The target is a DUF3800 domain-containing protein from the Patescibacteria group.

Target sequence: MANIQHYIFVDESGDPGKPFETNADGNKIPTGASLFYILTAIYLDSVKLFALENEIMEIRQKYGFRSEIKSTIIPLPMYMDLLAIINKIGIPVYYRLVDKQTYKGKFATAGHVKLHNIFDDYNLSKLVLFTTQKQKLTESEVVIDRADRRMYNGDYFSSFDEYLFGRVNTKTIKRIKHITHVNSEYVNAMQLSDLVSGAIKDYFTGKNKDLRRVIDKNYLYKIW

Starting binder: MSLADEIKERLLKKYSDKLDEVELFAKNVKEDLADGTVEGKLEALGVDENDPDYDEKAEKIKKMSRKEFIDKAEEEFEKFLK

Predicted starting complex, target first:
Amino acid sequence: MANIQHYIFVDESGDPGKPFETNADGNKIPTGASLFYILTAIYLDSVKLFALENEIMEIRQKYGFRSEIKSTIIPLPMYMDLLAIINKIGIPVYYRLVDKQTYKGKFATAGHVKLHNIFDDYNLSKLVLFTTQKQKLTESEVVIDRADRRMYNGDYFSSFDEYLFGRVNTKTIKRIKHITHVNSEYVNAMQLSDLVSGAIKDYFTGKNKDLRRVIDKNYLYKIW
Amino acid sequence: MSLADEIKERLLKKYSDKLDEVELFAKNVKEDLADGTVEGKLEALGVDENDPDYDEKAEKIKKMSRKEFIDKAEEEFEKFLK
Repeated sequence: MANIQHYIFVDESGDPGKPFETNADGNKIPTGASLFYILTAIYLDSVKLFALENEIMEIRQKYGFRSEIKSTIIPLPMYMDLLAIINKIGIPVYYRLVDKQTYKGKFATAGHVKLHNIFDDYNLSKLVLFTTQKQKLTESEVVIDRADRRMYNGDYFSSFDEYLFGRVNTKTIKRIKHITHVNSEYVNAMQLSDLVSGAIKDYFTGKNKDLRRVIDKNYLYKIW
Repeated sequence: MSLADEIKERLLKKYSDKLDEVELFAKNVKEDLADGTVEGKLEALGVDENDPDYDEKAEKIKKMSRKEFIDKAEEEFEKFLK
């Protein structure tokens, strides 16, 4: 019997910064940051990951698409076919969505600019914690887009990894065995996670509700 | 003893056959409660920050006794196990 490996692929959509700042007159001024922040985790064991690679290969061939799969680039029919893989394989999706305009949560009073890595780390670690518990994992590899974790300083990875291990691993069960920082260009599962994040974002903004509706609700788990 | 420590102690006594799950949940609750805010308490009880009743629930939390909070945290732990 081959050893089955367990993977959690995490992607972020939007940015953690505040969309508005209050000036000296008490007026809100746009910062340029997006209105939403979305974290998505998809869970795949090694058997399902192999199946996912085959499904993506077939869809790439169908559309003649060889580049990195990104929600902003691919044609709508291809996007819907890729999202349908979630149903075909049975890929659990865990997500957290923050509407920054109405957000009243734990960090609402903190300045996002100086505390956004704490905001990011907290929300991502909680997403991973719940994903590992809901899947009853006793080990896993967490795969994260390298670009998402190096935005603020070069030492960020080590403190984040320690924080994530500390939040999710217990004395007896190391639910996270490895944290791997990847370039999403080379990882199909990360590209699928990007598509899922985009579909969830478009659903809640009202921009396009059809994309998320492709995904069977039995595989969608909102954390919070 | 902190509120988070009391929750962990309650759960260890009642769920002695689920020590790892208790440790994991307690770590989550401790982080949620670390800043002592009403918002952290709502997070520990699984309240969605986009809940249309968020402000009403926040007011209830302000009036909630320590025992009531611990009882509700235990209910959240049972959901966490499922």

Every structure and outcome here comes from computational prediction, and none has been measured in an experiment.

Problem: The binder's Glu21, in helix 2, only grazes the target's Gln133. What happens when E21Q removes its charge?

Solution: The variant ranks worse than the starting design, our template for now. Gln21 brushes the target's Gln133 and Arg175, while the binder's Asp20, Glu23 and Asp55 lose contacts. This face of the target is rich in lysine and arginine, so a negative charge may help even from the sidelines.

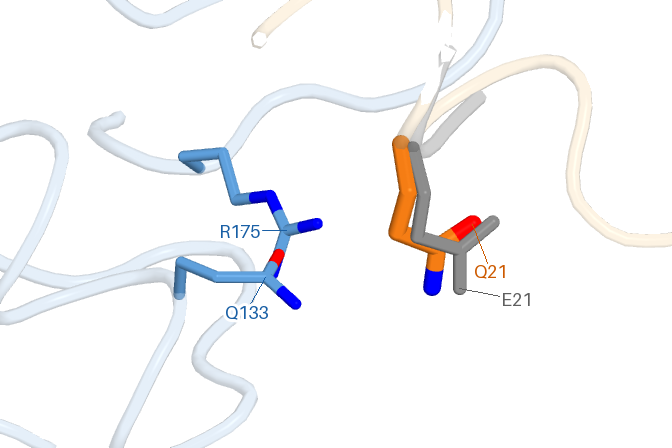
E21Q beside the target's Gln133 and Arg175, with the old side chain in gray, the new one in orange and target residues in blue. Dashes in these pictures mark polar contacts in a single prediction; the text follows the consensus of the predictions, so the two can differ.

Problem: Also in helix 2, the binder's Leu24 nestles against the target's Leu129, Val168 and Arg175. Can its isomer stand in through L24I?

Solution: The edit is predicted to be harmful. Ile24 keeps Leu129 and Val168 but trades Arg175 for Thr170, and contacts shift along the helix. Isoleucine branches closer to the backbone, which probably suits this patch less well.

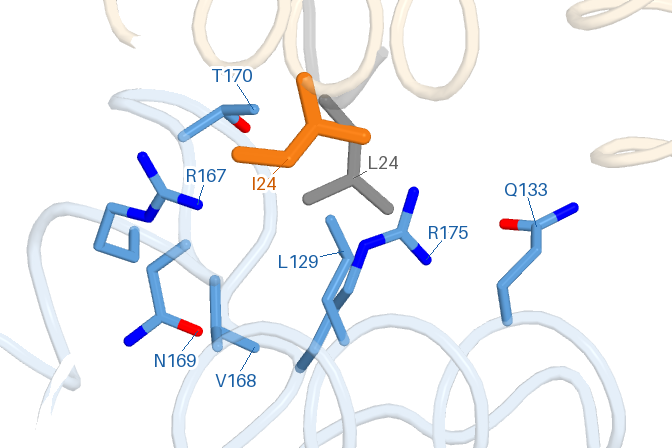
L24I among target residues including Leu129, Val168, Thr170 and Arg175.

Problem: In helix 3, the binder's Glu39 rests against the target's Gly105 and Lys106. What does trimming it with E39A do?

Solution: This variant ranks better and becomes the template. Ala39 touches the same two residues, so the contacts offer little explanation. The glutamate had no salt bridge to lose, and a small, helix-friendly side chain may sit more comfortably against this target loop.

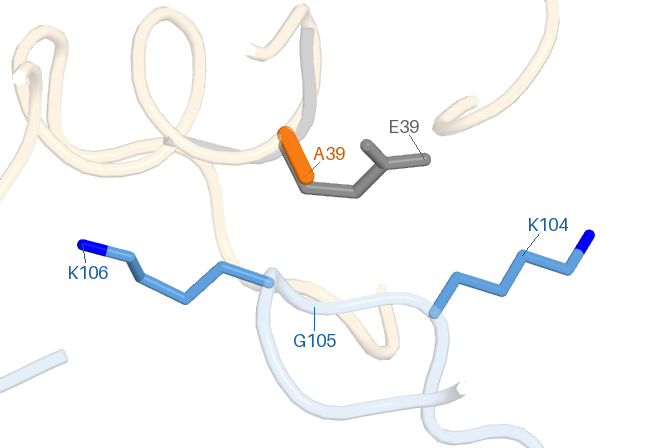
E39A next to the target's Lys104, Gly105 and Lys106.

Problem: L24F puts an aromatic ring where the binder's leucine meets the target's Leu129, Val168 and Arg175. How does the patch respond?

Solution: The variant ranks far worse. It has no reliably predicted position on the target, so there are no new contacts to interpret. A rigid ring may be too bulky here.

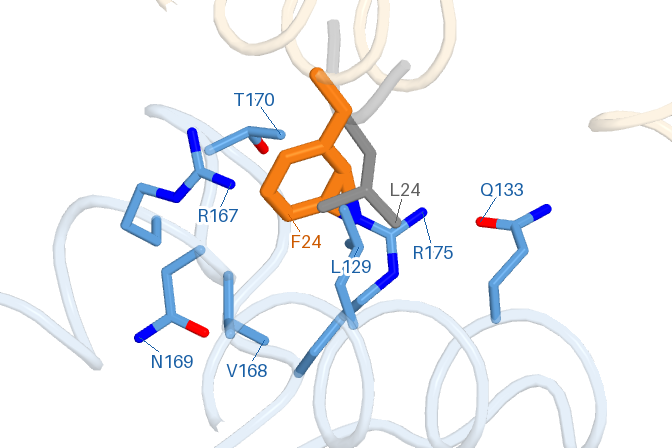
L24F with the target's Leu129, Val168, Arg175 and their neighbors.

Problem: The binder's Asp32, in helix 2, forms a salt bridge with the target's Lys126, a hydrogen bond to Tyr122 and a backbone hydrogen bond to Lys106. What comes of the hydrophobic edit D32I?

Solution: Binding is predicted to be much weaker, and the placement of the binder becomes uncertain. Isoleucine can neither pair with a charge nor hydrogen-bond through its side chain, which likely leaves the target's Lys126 and Tyr122 without their partner.

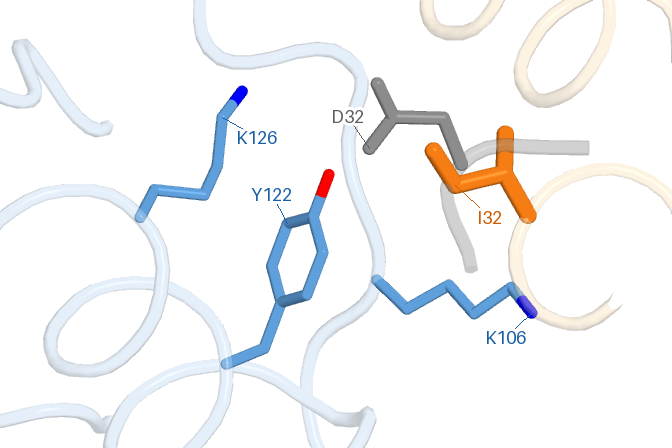
D32I near the target's Lys106, Tyr122 and Lys126.

Problem: From a binder loop, Asn50 hydrogen-bonds to the target's Thr102. Does N50T, another small polar residue, serve as well?

Solution: It ranks worse than the template. Thr50 loses that bond and only skims the target's Leu97 and Lys222, and the binder's Glu43 drops a hydrogen bond to the target's Trp224. Threonine's hydroxyl probably lacks the reach of asparagine's amide.

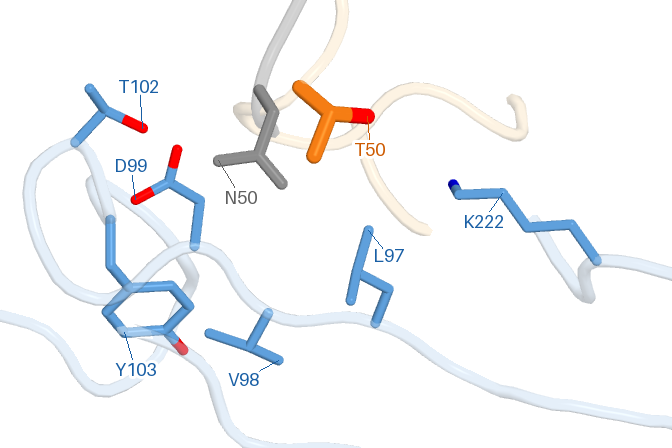
N50T with target residues including Leu97, Asp99, Thr102 and Lys222.

Problem: The binder's Asp20, in helix 2, hydrogen-bonds to the target's Thr170 and Thr172, lies against Thr170 and Ile173, and makes a salt bridge with Arg175. How does D20M fare in this mixed setting?

Solution: The edit is predicted to be very harmful, and no dependable binding arrangement emerges. Methionine could in principle suit the target's Ile173, but it likely cannot replace a carboxylate that serves two threonines and an arginine.

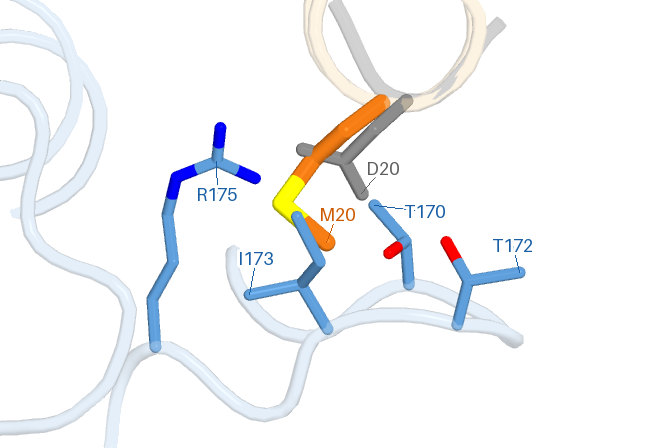
D20M, overlaid on the template's pose, with the target's Thr170, Thr172, Ile173 and Arg175.

Problem: In helix 2, the binder's Glu31 lies against the target's Tyr122, Tyr163 and Arg167, hydrogen-bonds to Tyr163, and bonds to Lys106 through its backbone. Would the ring of E31F suit those tyrosines?

Solution: The variant is predicted to bind more weakly. Phe31 still touches the target's Tyr122 and Arg167, but loses Tyr163 and the backbone bond to Lys106. The ring may alter how this part of the helix sits.

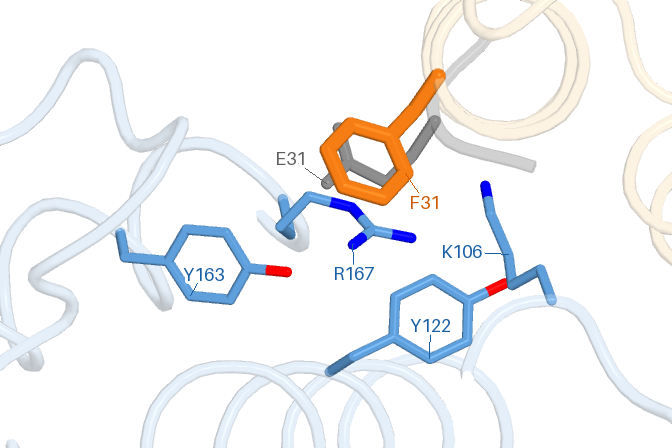
E31F among the target's Lys106, Tyr122, Tyr163 and Arg167.

Problem: D20F places a ring where the binder's aspartate engages the target's Thr170, Thr172, Ile173 and Arg175. What difference does that make?

Solution: The variant falls far below the template in rank, with no trustworthy docked structure. A flexible hydrophobic residue and a rigid one give the same result, which points to the lost carboxylate, though both are also larger than aspartate.

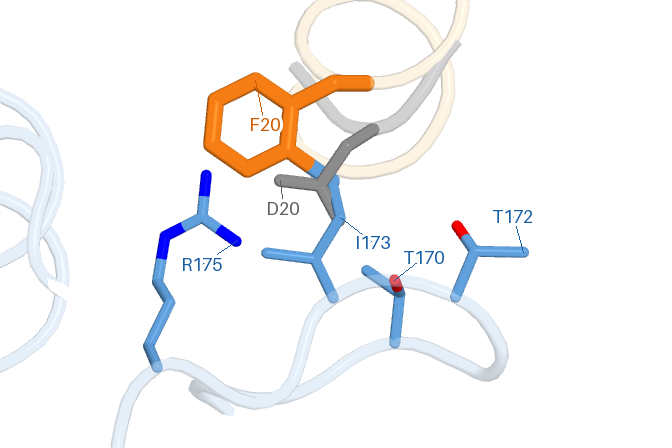
D20F beside the target's Thr170, Thr172, Ile173 and Arg175.

Problem: The binder's Asp32 ties together the target's Lys106, Tyr122 and Lys126. What about D32W, whose large ring can lie against lysines and tyrosines?

Solution: Much weaker binding is predicted, and the binder's location is again unresolved. Like isoleucine, tryptophan adds bulk and removes the charge facing the target's Lys126. The site appears to prefer something small and acidic.

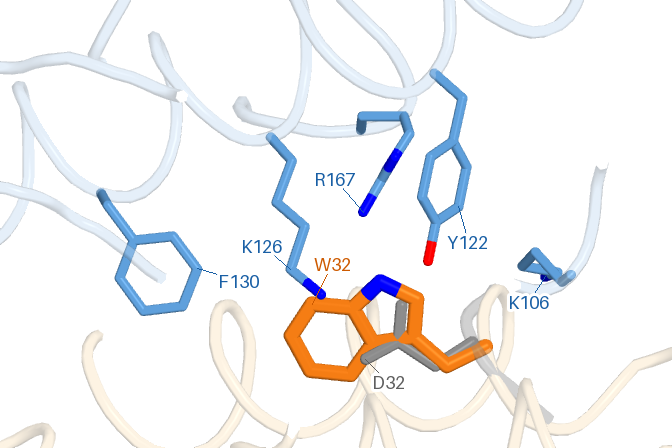
D32W, superimposed on the template's pose, with the target's Lys106, Tyr122, Lys126, Phe130 and Arg167.

Problem: The binder's Glu31 reaches the target's Tyr122, Tyr163 and Arg167, with its backbone bonded to Lys106. What if E31D keeps the charge but removes one carbon?

Solution: This variant ranks far worse, and its complex is too uncertain to inspect. Charge alone is apparently not enough. Aspartate holds its carboxylate close to the backbone and is less favorable in helices, and either could matter.

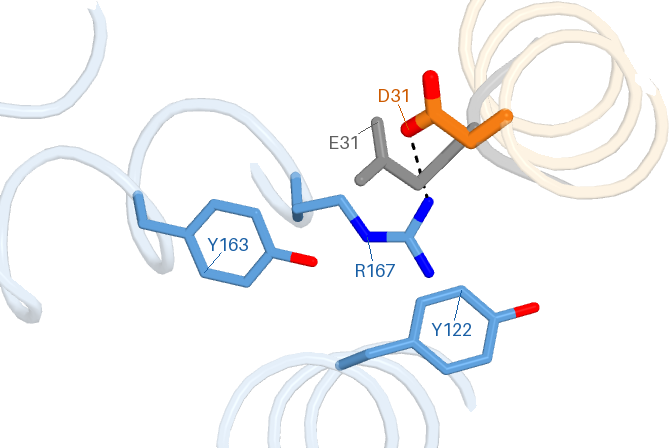
E31D with the target's Tyr122, Tyr163 and Arg167.

Problem: The binder's loop residue Glu49 forms a salt bridge with the target's Arg96 and leans on Tyr103. What happens with E49P, which is uncharged and rigid?

Solution: The variant is predicted to bind much more tightly and becomes the template, carrying E39A with it. Pro49 gives up the salt bridge, keeps Tyr103 and gains a backbone-to-backbone hydrogen bond with the target's Lys104.

Elsewhere, the binder's Glu43 and Asp55 settle against the target's Lys126 and Lys104, respectively, and the binder's Asn28 switches its hydrogen bond from the target's Arg167 to Lys126. Proline restricts the backbone, so it may hold the loop in a shape that already fits the target.

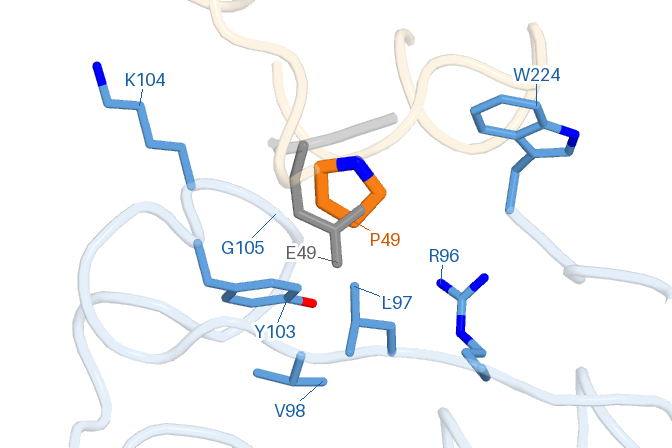
E49P with target residues including Arg96, Tyr103 and Lys104.

Problem: In helix 2, the binder's Asn28 now hydrogen-bonds to the target's Lys126 and touches Leu129. How does the same amide do on a longer arm, with N28Q?

Solution: The edit is predicted to be strongly harmful. Gln28 touches both residues but loses the hydrogen bond, and the binder's Phe80 parts from the target's Phe130. The extra carbon probably carries the amide out of bonding position.

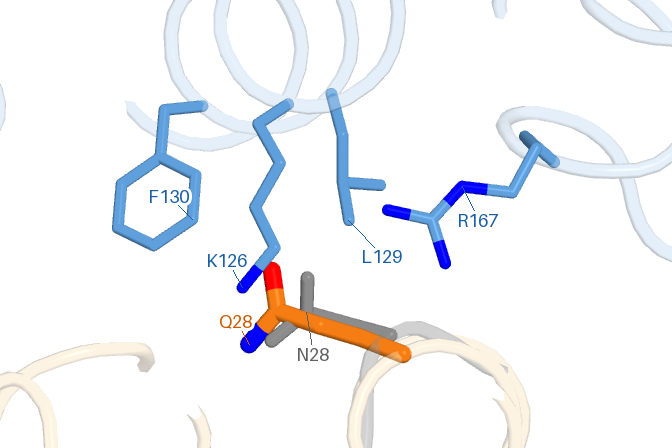
N28Q near the target's Lys126, Leu129, Phe130 and Arg167.

Problem: With Pro49 in place, the binder's Leu24 contacts the target's Leu129, Val168, Thr170 and Arg175. How does L24F behave on this template?

Solution: Once more it ranks far worse, though this time there is a structure to read. Phe24 keeps Leu129 and Arg175 and reaches Gln133, but leaves Val168 and Thr170. The binder's Asp20 and Glu23 also lose contacts with the target's Thr170, suggesting that the ring pushes the helix away from that loop.

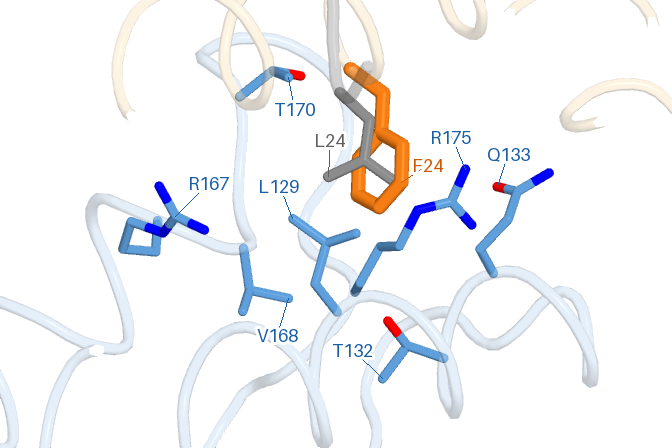
L24F among target residues including Leu129, Gln133, Val168, Thr170 and Arg175.

Problem: The binder's Glu31 still contacts the target's Lys106, Tyr122, Tyr163 and Arg167. What does E31D do alongside Pro49?

Solution: The variant ranks worse. Asp31 forms a salt bridge with the target's Arg167 but loses both tyrosines and the backbone bond to Lys106. Further along the helix, the binder's Asp20 loses its bonds to the target's Thr170 and Arg175. The new charge pair may come at the cost of a shifted helix.

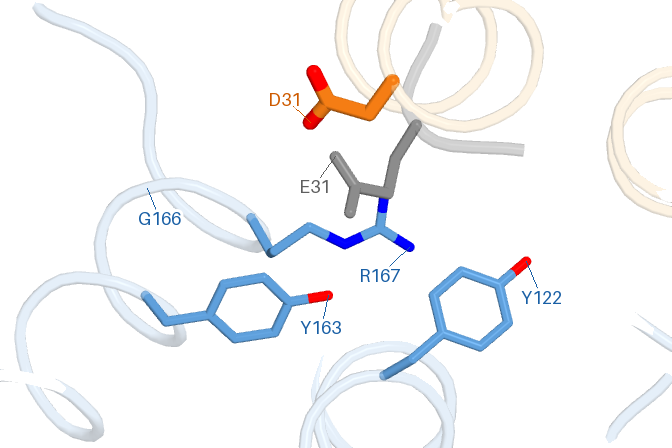
E31D beside the target's Tyr122, Tyr163, Gly166 and Arg167.

Problem: Near the end of the binder, Leu81 in helix 5 has only glancing contact with the target's Gln133 and Lys136. Does L81I matter?

Solution: The edit is predicted to be harmless, with no clear gain, and the template stays. Ile81 makes a backbone hydrogen bond to the target's Lys136, while the binder's Glu31 loses some contact with the target's Tyr163. Side-chain shape probably counts for little at this edge.

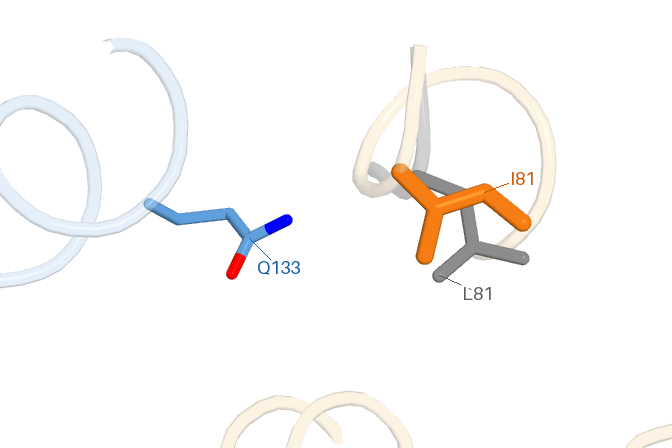
L81I next to the target's Gln133.

Problem: E31S puts a small hydroxyl where the binder's glutamate meets the target's Tyr122, Tyr163 and Arg167 and bonds through its backbone to Lys106. What follows?

Solution: The variant ranks about level with the template and is not carried forward. Ser31 leaves the tyrosines, but touches and hydrogen-bonds to the target's Arg167, to which the binder's Asn28 also bonds again.

Serine keeps the backbone bond to Lys106, which phenylalanine and aspartate both lose where a structure can be read. Keeping the helix seated may therefore matter more here than charge or length.

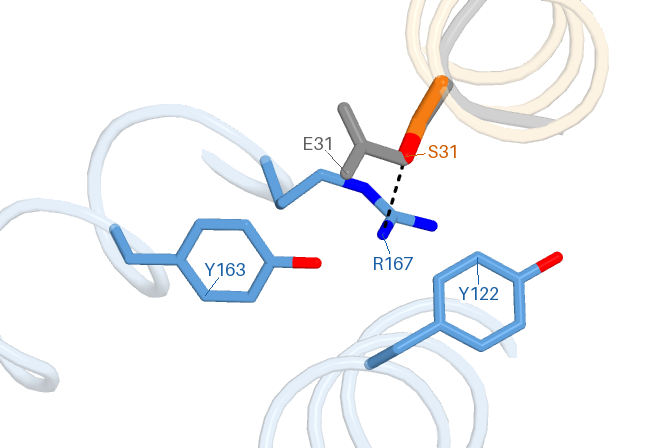
E31S with the target's Tyr122, Tyr163 and Arg167.

Problem: The binder's terminal Lys82 just brushes the target's Lys134. What is the effect of removing its side chain with K82G?

Solution: Predicted binding is essentially unchanged, so the template stands. Gly82 has no consistent contact with the target, and the lysine probably contributed little.

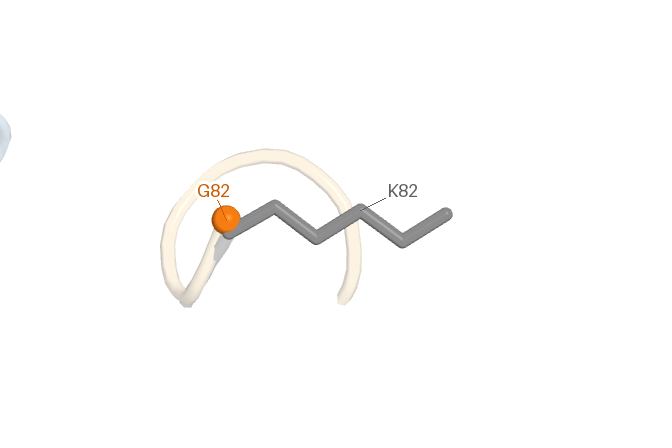
K82G, with no target residue close enough to be drawn.

The best design overall carries E39A and E49P, and it ranks far better than the start, with a confidently predicted interface.

Final binder: MSLADEIKERLLKKYSDKLDEVELFAKNVKEDLADGTVAGKLEALGVDPNDPDYDEKAEKIKKMSRKEFIDKAEEEFEKFLK

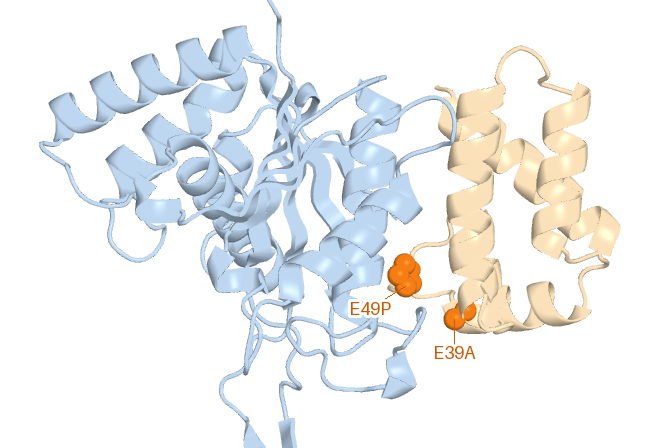
The final complex, with the target in pale blue, the binder in pale orange and the side chains that differ from the start as orange spheres.

The predictions favor a binder whose helix 2 matches the target in both chemistry and size. Its Asp20 serves the target's Thr170 and Arg175, and its Asp32 serves Tyr122 and Lys126, so both positions appear to need a short acid. Between them, leucine suits position 24, against the target's Leu129 and Val168, and asparagine suits position 28, bonding to Lys126. Position 31 accepts glutamate or serine, and glutamate is preferred to glutamine at 21.

Beside the target's loop from Thr102 to Lys106, the predictions favor alanine at binder position 39, proline at 49 and asparagine at 50. The binder's Glu43, Asp48, Tyr54 and Phe80 also contact the target but were not varied, while positions 81 and 82 tolerate the edits tried.

The edits predicted to be best avoided are hydrophobic residues at 20 and 32, phenylalanine at 24 or 31, and threonine at 50. Even the conservative L24I, N28Q and E31D rank worse, so along helix 2 the modelled interface is sensitive to a single carbon or a moved branch.